The target is a PilZ domain-containing protein from Oxalobacteraceae. Its binding site in this study was a largely nonpolar patch of β-strands with an adjoining loop, and the binder was a nanobody.

Target sequence: MLVDQRSGARKIVRSKAVVVMDGLPPAQGRTLDISATGLSLTFDHKLGTGDIGMVSFELFVEGKAQVLTCRSRVNYCIFSGDHFKIGFQFMNPDMATMATINKFLR

Starting nanobody: QLQLVESGGGLVQAGGSLRLSCTASGSTFAMGWFRQGPGKEREFVAYIFWHTGSATYADSVKGRFTISRDNAKNTLYLQMNSLKSEDTAVYYCAAKRSLSDLEYVWGKGTRVTVSS

In silico complex, binder last:
């Protein structure tokens, strides 16, 4: 049996995000896609794999904008043109946050 | 237009404590504290996401400073303990109204002086 490490659907999302890595000032990014386990975004600064921070982003769910904030770990950071693509893995999101994400994904 | 009013600054001896407050005139997405010491650039101190209360700190203040908020009063706090002369600065309250705002709204600042 083959298991996709990203497990489940990923959905395109294009909105502004705020990234607050531990010990660093807040900085802005733009979301690319989301799954049940994580979020990718573009960012102007390099981040290290394993770095931990807070990521806040917007989803439209049931016709309403909802802002979510998730503690997250950097899975990858790839240079892409003139910016970085950052993949985040959510760390222990609460049930309400996961419910909102799952509604968006369905 | 969002307005931020800081208070609580003053003169304090090293090792002492001080509590800063910042009252916002309306709803915010997130708020934080920045500071600018003599001859230095403005630097990050602490940040809190308003809805969750999730916070992060600059390494230089971790363990000594605590950011918190009171939703009912629309007020942000910074509890500063074990103050050092290096903490001398003008402290600015900053806020974002929404996730999509490009710029912070800034307070006018409150001066903290730590004497040795």
């Amino acid at each position: 049996m083959l298991v996709d490490q990203r497990s489940g659907a990923r959905k395109i999302v294009r909105s502004k995000a705020v990234v607050v890595m531990d010990g660093l000032p807040p900085a802005q990014g733009r979301t690319l896609d989301i799954s049940a386990t994580g979020l990718s975004l573009t960012f102007d600064h390099k981040l290290g794999t394993g770095d931990i921070g807070m990521v806040s982003f917007e989803l439209f769910v049931e016709g309403k904008a909802q802002v979510l904030t998730c503690r997250s770990r950097v899975n990858y950071c790839i240079f892409s043109g003139d910016h970085f693509k950052i993949g985040f893995q959510f760390m222990n999101p609460d049930m309400a946050t996961m419910a909102t994400i799952n509604k968006f994904l369905r | 237009q969002l307005q931020l009013v800081e208070s609580g600054g003053g003169l304090v001896q090293a090792g002492g404590s001080l509590r800063l407050s910042c009252t916002a005139s309306g709803s915010t997405f997130a708020m934080g504290w920045f500071r600018q010491g003599p001859g230095k650039e403005r630097e990050f101190v602490a940040y809190i996401f308003w809805h969750t209360g999730s916070a992060t700190y600059a390494d230089s203040v971790k363990g000594r400073f605590t950011i918190s908020r009171d939703n009912a009063k629309n007020t942000l706090y910074l509890q500063m303990n074990s103050l050092k002369s290096e903490d001398t600065a003008v402290y600015y309250c900053a806020a974002k109204r929404s996730l999509s705002d490009l710029e912070y709204v800034w307070g006018k600042g409150t001066r903290v002086t730590v004497s040795s």

All structures and changes in binding described here were computed, and none was measured experimentally. Residues are numbered sequentially along each chain, not by an antibody scheme.

In the starting model, binder Phe29, Phe49 and Leu99 lay across the strands, all touching target Val18 and Ser56. Binder Tyr47, Phe49 and Thr56 gathered around target Val20. At the loop, binder Phe44 rested on target Leu24, Pro25 and Pro26, and the backbones of binder Tyr57 and target Gly23 shared a hydrogen bond. Each variant was made from, and compared with, the current lead, meaning the best design so far.

## Variant 1: position 56

Thr56Tyr, just past the nanobody's second binding loop (CDR2), was predicted to bind far more weakly than the starting design. Threonine had packed against target Val20, whereas the tyrosine variant could not be placed reliably on the target. The ring may have needed more room than this spot offered.

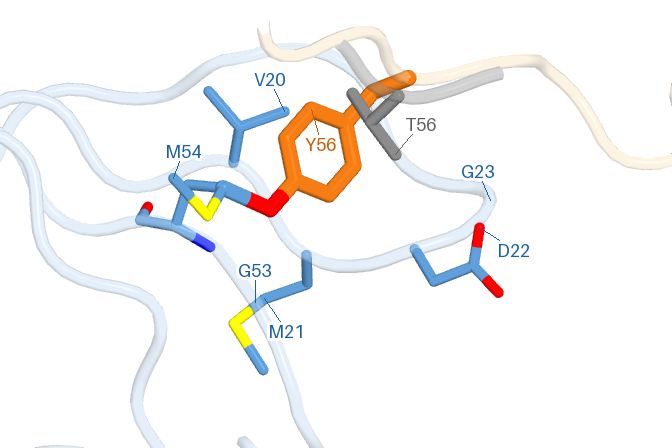
Thr56Tyr near target Val20, Gly23 and Met54, with the old side chain in gray, the new one in orange and target residues in blue. Throughout, dashed lines are the polar contacts of just the one model drawn; the text goes by what most predictions agree on, which may be fewer bonds.

## Variant 2: positions 29 and 56

Phe29Leu + Thr56Tyr was expected to hurt badly. Binder Phe29, in CDR1, had covered target Val18, Ser56 and Val67, and no convincing complex emerged after the swaps. Since Thr56Tyr was already damaging alone, the effect of leucine remained unknown.

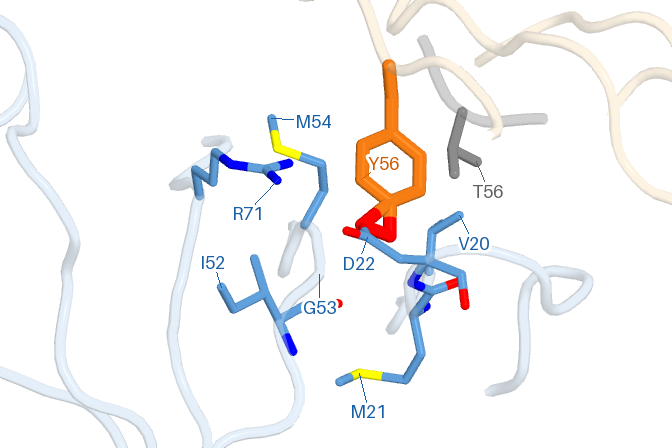
The Thr56Tyr swap beside target Val20, Met54 and Arg71.

## Variant 3: position 99

Leu99Gln, in CDR3, was predicted to be very harmful. Leucine had spanned target Lys16 to Val18 and Ser56 to Glu58, but with glutamine the binding mode became uncertain. The two are similar in size, so the likely cost was burying a polar amide without hydrogen-bond partners.

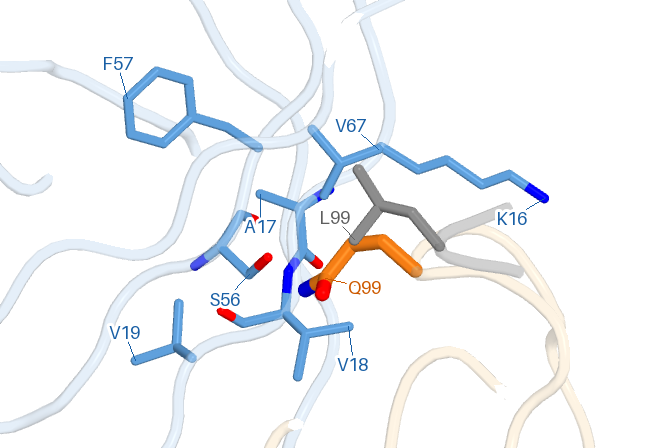
Leu99Gln, overlaid on the earlier design's pose, among target Lys16, Val18, Ser56 and Phe57.

## Variant 4: positions 29 and 49

With Phe29Trp + Phe49Tyr, the nanobody was predicted to bind much more weakly. Binder Phe49, in CDR2, had contacted target Val18, Val20, Met54, Ser56 and Thr69, sharing the strands with binder Phe29. The enlarged pair gave no dependable arrangement. Added bulk or polarity may have disturbed the fit, though neither swap was tested alone.

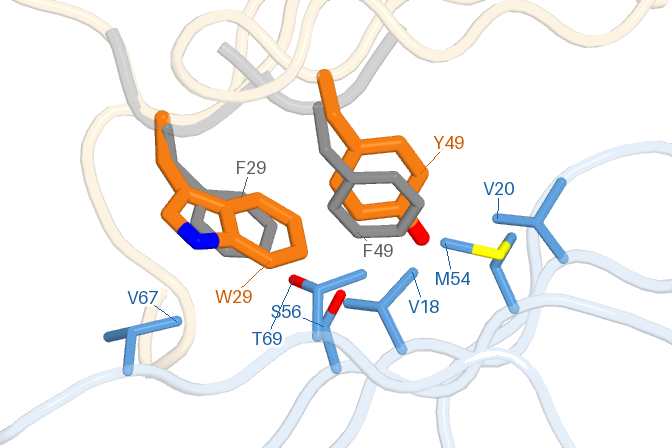
Phe29Trp + Phe49Tyr with target Val18, Val20, Met54, Ser56, Val67 and Thr69.

## Variant 5: positions 49 and 54

The CDR2 pair Phe49Asn + Ser54Thr was expected to hurt greatly. It replaced a broadly packed ring with a small amide and added a methyl group where serine had touched target Met54. The new contacts could not be trusted. Losing the ring was a plausible cause, but the threonine may also have contributed.

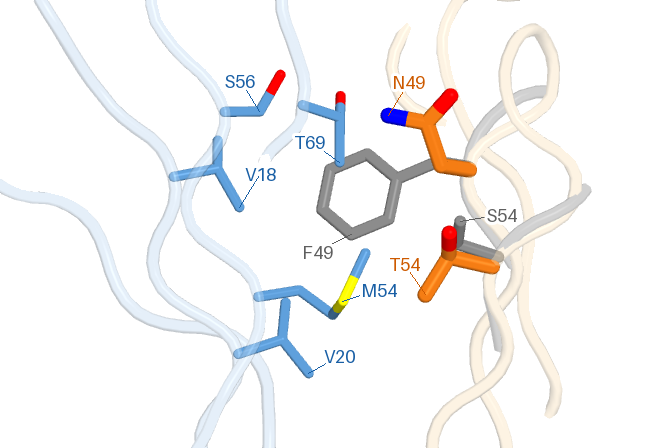
Phe49Asn + Ser54Thr, superimposed on the earlier design's pose, near target Val18, Val20 and Met54.

## Variant 6: position 54

Ser54Arg was predicted to weaken binding sharply. The small serine had sat against target Met54, and arginine left the nanobody without a well-defined position. A long, charged side chain was probably hard to accommodate there.

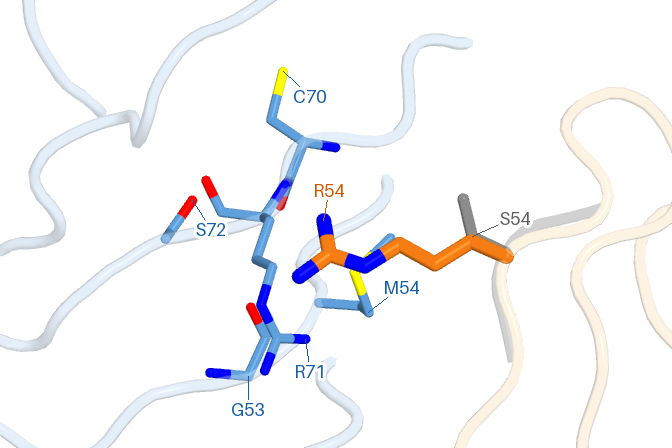
Ser54Arg, placed on the earlier design's pose, near target Met54 and Arg71.

## Variant 7: position 100

Ser100Glu, in CDR3, was predicted to be harmless but no improvement, so the starting design remained the current lead. The hydrogen bond to target Lys16 survived, as suits a bond made by the binder's backbone. Glutamate also packed against that lysine, but came near the like charge of target Glu58, while binder Leu99 lost touch with target Ser56. Gains and losses may have cancelled.

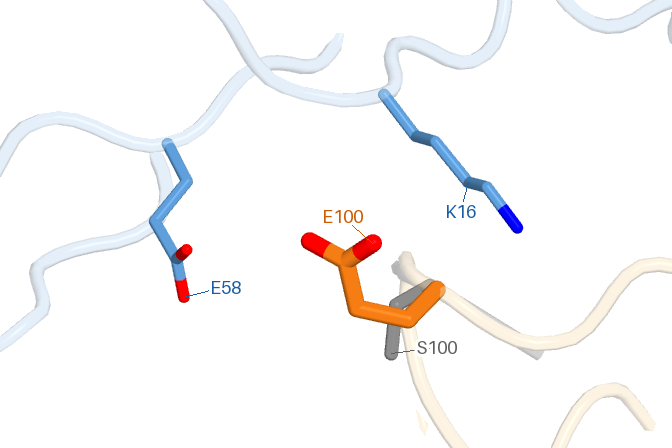
Ser100Glu with target Lys16 and Glu58.

## Variant 8: position 99

Leu99Ile was predicted to bind more tightly and became the current lead. Isoleucine kept the contacts with target Lys16, Ser56 and Phe57, gave up target Ala17, Val18 and Glu58, and reached target Val67. Together with the glutamine result, this suggested that the position favored a nonpolar side chain, and that shape mattered more than how many residues it touched.

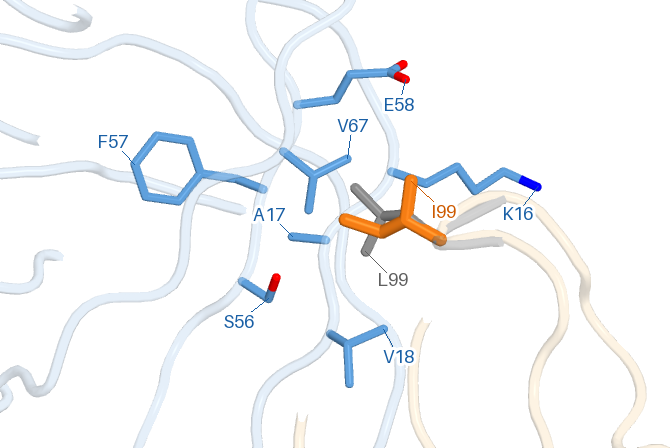
Leu99Ile among target Lys16, Val18, Ser56, Phe57 and Val67.

## Variant 9: position 47

Tyr47Arg, at the start of CDR2, was expected to hurt severely compared with the current lead. Tyrosine had lain against target Val20 and Pro26, and the arginine variant had no reliable placement. Those nonpolar partners presumably suited a ring better than a flexible, charged chain.

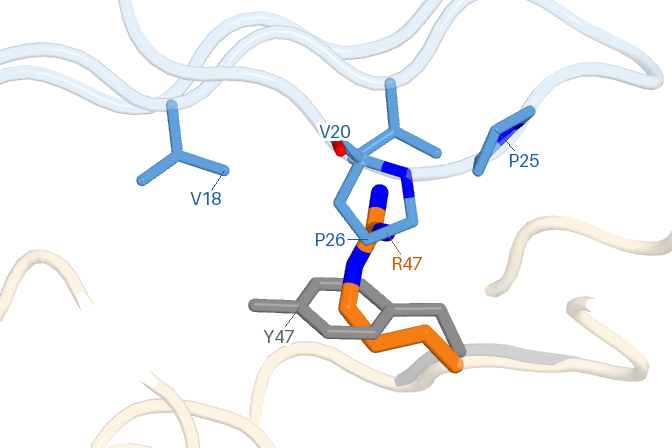
Tyr47Arg, overlaid on the earlier design's pose, near target Val18, Val20, Pro25 and Pro26.

## Variant 10: position 47

Tyr47Val was predicted to be highly harmful. Although valine is nonpolar, it yielded no credible complex either. It was probably too short to bridge target Val20 and Pro26 as tyrosine had, which suggested that hydrophobicity without reach was not enough.

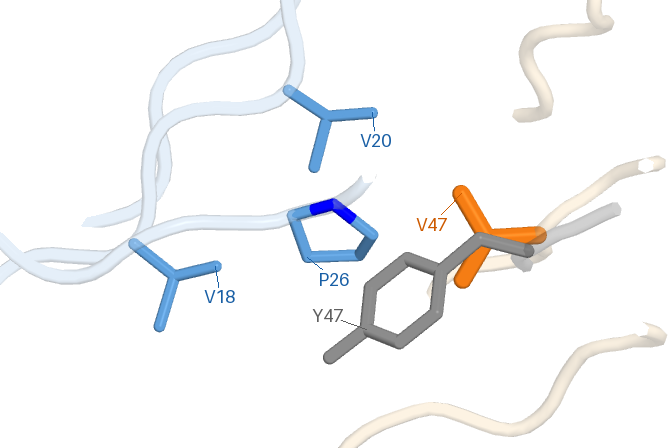
Tyr47Val beside target Val18, Val20 and Pro26.

## Variant 11: positions 51 and 56

For His51Trp + Thr56Val, the prediction was much weaker binding. Binder His51, in CDR2, had made no consistent target contact, while binder Thr56 had touched target Val20. The variant's interface was unresolved. Valine closely matches threonine in shape, making the bulky tryptophan a natural suspect, but the two effects could not be separated.

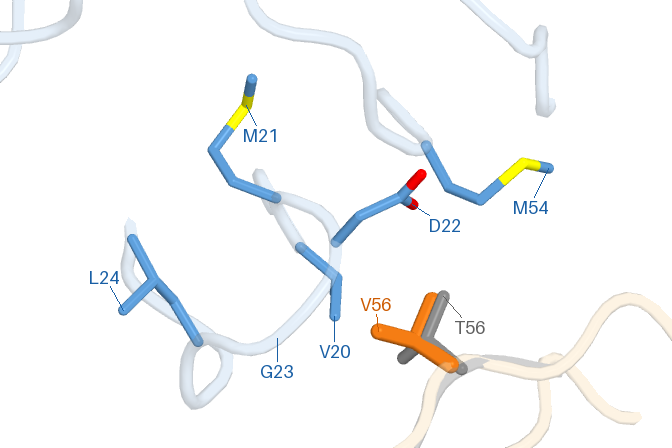
The Thr56Val swap near target Val20, Gly23 and Met54.

## Variant 12: position 51

His51Tyr was expected to hurt a great deal. Histidine had no lasting target contact to lose, yet with tyrosine the nanobody's placement became doubtful. The contacts did not explain this result, although a change in the shape of CDR2 was one possibility.

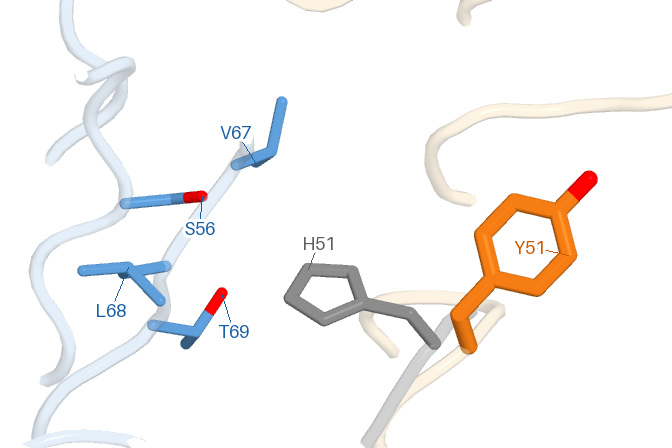
His51Tyr with target Ser56, Val67, Leu68 and Thr69.

## Variant 13: positions 96 and 103

Lys96Glu + Glu103Asp, both in CDR3, was predicted to be helpful, and the pair joined Leu99Ile in the current lead. Just before these swaps, binder Lys96 had touched target Val18 and binder Glu103 had no regular partner. Neither new residue held a target contact.

Nearby, binder Leu102 regained a contact with target Lys16 seen in the starting design and added target Val18, while binder Ile99 lost target Ser56. The benefit may therefore have come from a resettling of the loop, and it could not be assigned to either swap.

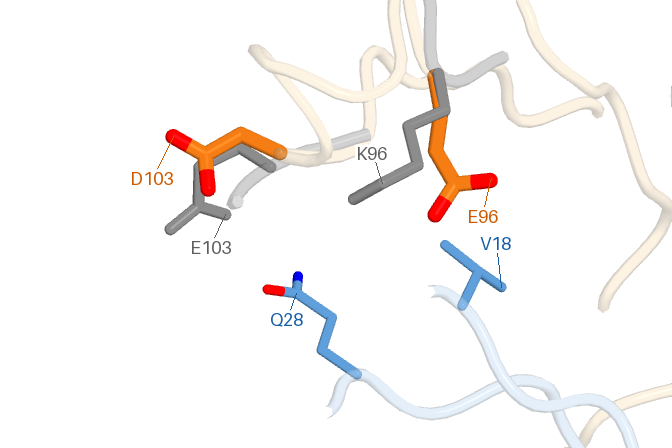
Lys96Glu + Glu103Asp with target Val18 and Gln28.

## Variant 14: position 56

Thr56Ala was expected to help and was carried into the current lead. Alanine packed against target Val20 just as threonine had, so the contacts alone did not account for the gain. A methyl group may have supplied enough packing with less crowding, a reading consistent with the earlier tyrosine and valine variants.

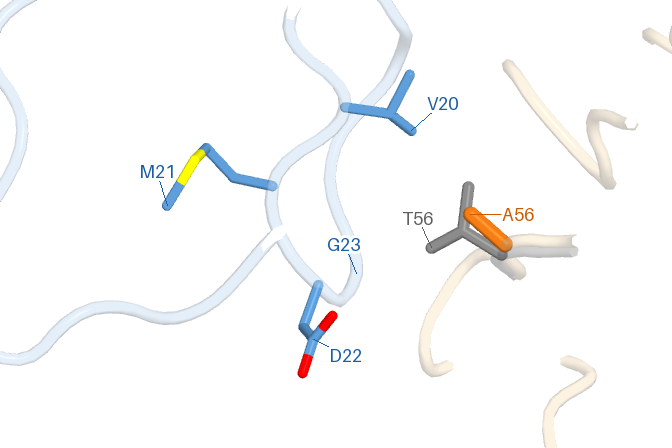
Thr56Ala beside target Val20, Met21, Asp22 and Gly23.

## Variant 15: position 104

Tyr104Leu, near the end of CDR3, was predicted to bind far more weakly. Tyrosine had only grazed target Pro26, yet leucine left no trustworthy model of the complex. So light a contact did not explain the loss, and the ring may instead have supported the nanobody's own loop.

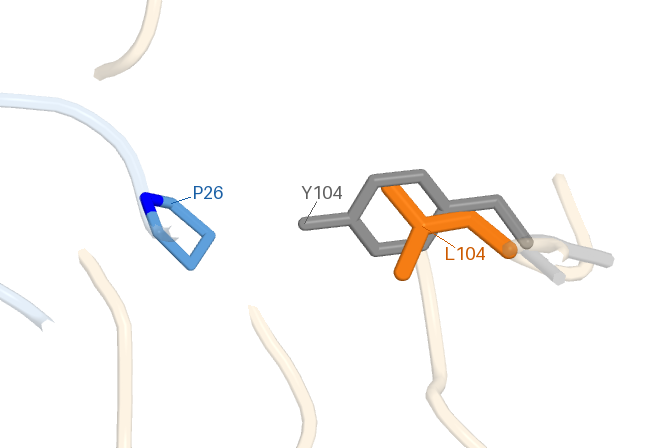
Tyr104Leu with target Pro26.

## Variant 16: positions 56 and 102

Ala56Tyr + Leu102Asp was predicted to be very harmful. Alanine had touched target Val20, and leucine had covered target Lys16, Val18 and Gln28. No clear binding mode remained. Aspartate might pair with a lysine but would be a poor neighbor for a valine. Its own effect was uncertain, however, because tyrosine at binder position 56 had been damaging alone.

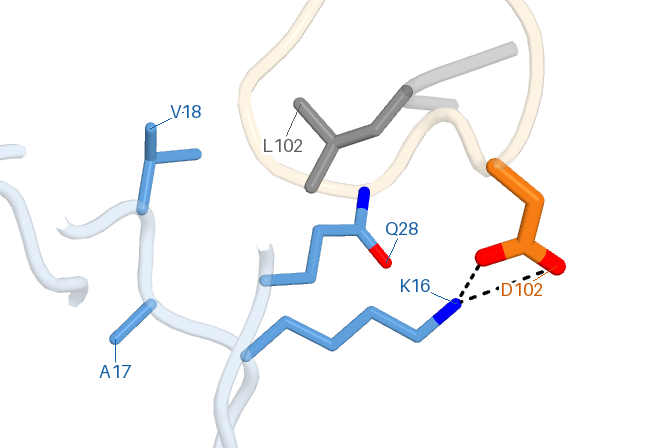
The Leu102Asp swap near target Lys16, Ala17, Val18 and Gln28.

## The final design

The best design was variant 14, carrying Thr56Ala + Lys96Glu + Leu99Ile + Glu103Asp. It was predicted to bind far more tightly than the starting nanobody, and its interface was modelled with confidence.

Final sequence: QLQLVESGGGLVQAGGSLRLSCTASGSTFAMGWFRQGPGKEREFVAYIFWHTGSAAYADSVKGRFTISRDNAKNTLYLQMNSLKSEDTAVYYCAAERSISDLDYVWGKGTRVTVSS

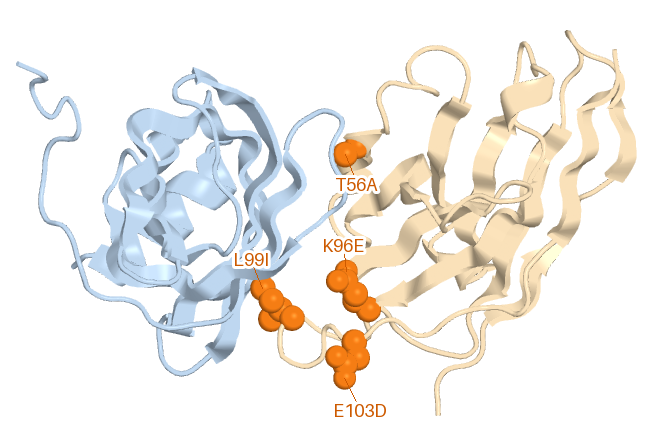
The whole final complex, with the target in pale blue, the binder in pale orange and side chains that differ from the start as orange spheres.

## What this target wants from a binder

The predictions favored aromatic rings over the target's nonpolar surface: binder Phe29 and Phe49 on the strands around target Val18, binder Tyr47 across target Val18, Val20 and Pro26, and binder Phe44, which was never varied, on the loop. Beside these rings they favored small side chains, with binder Ala56 against target Val20 and binder Ser54 against target Met54.

Around target Lys16, the preferred CDR3 offered nonpolar Ile99 and Leu102 and a backbone hydrogen bond from position 100, where serine and glutamate served about equally. Binder Glu96 and Asp103 were favored as a pair, despite lacking steady target contacts.

The predictions argued against tyrosine at binder position 56, arginine at 54, glutamine at 99, and arginine or valine at 47. Changes at 29, 49 and 102 fared poorly too, though they were tried only alongside other swaps. Binder His51 and Tyr104 were also best kept, a reminder that a residue with little target contact is not necessarily free to change.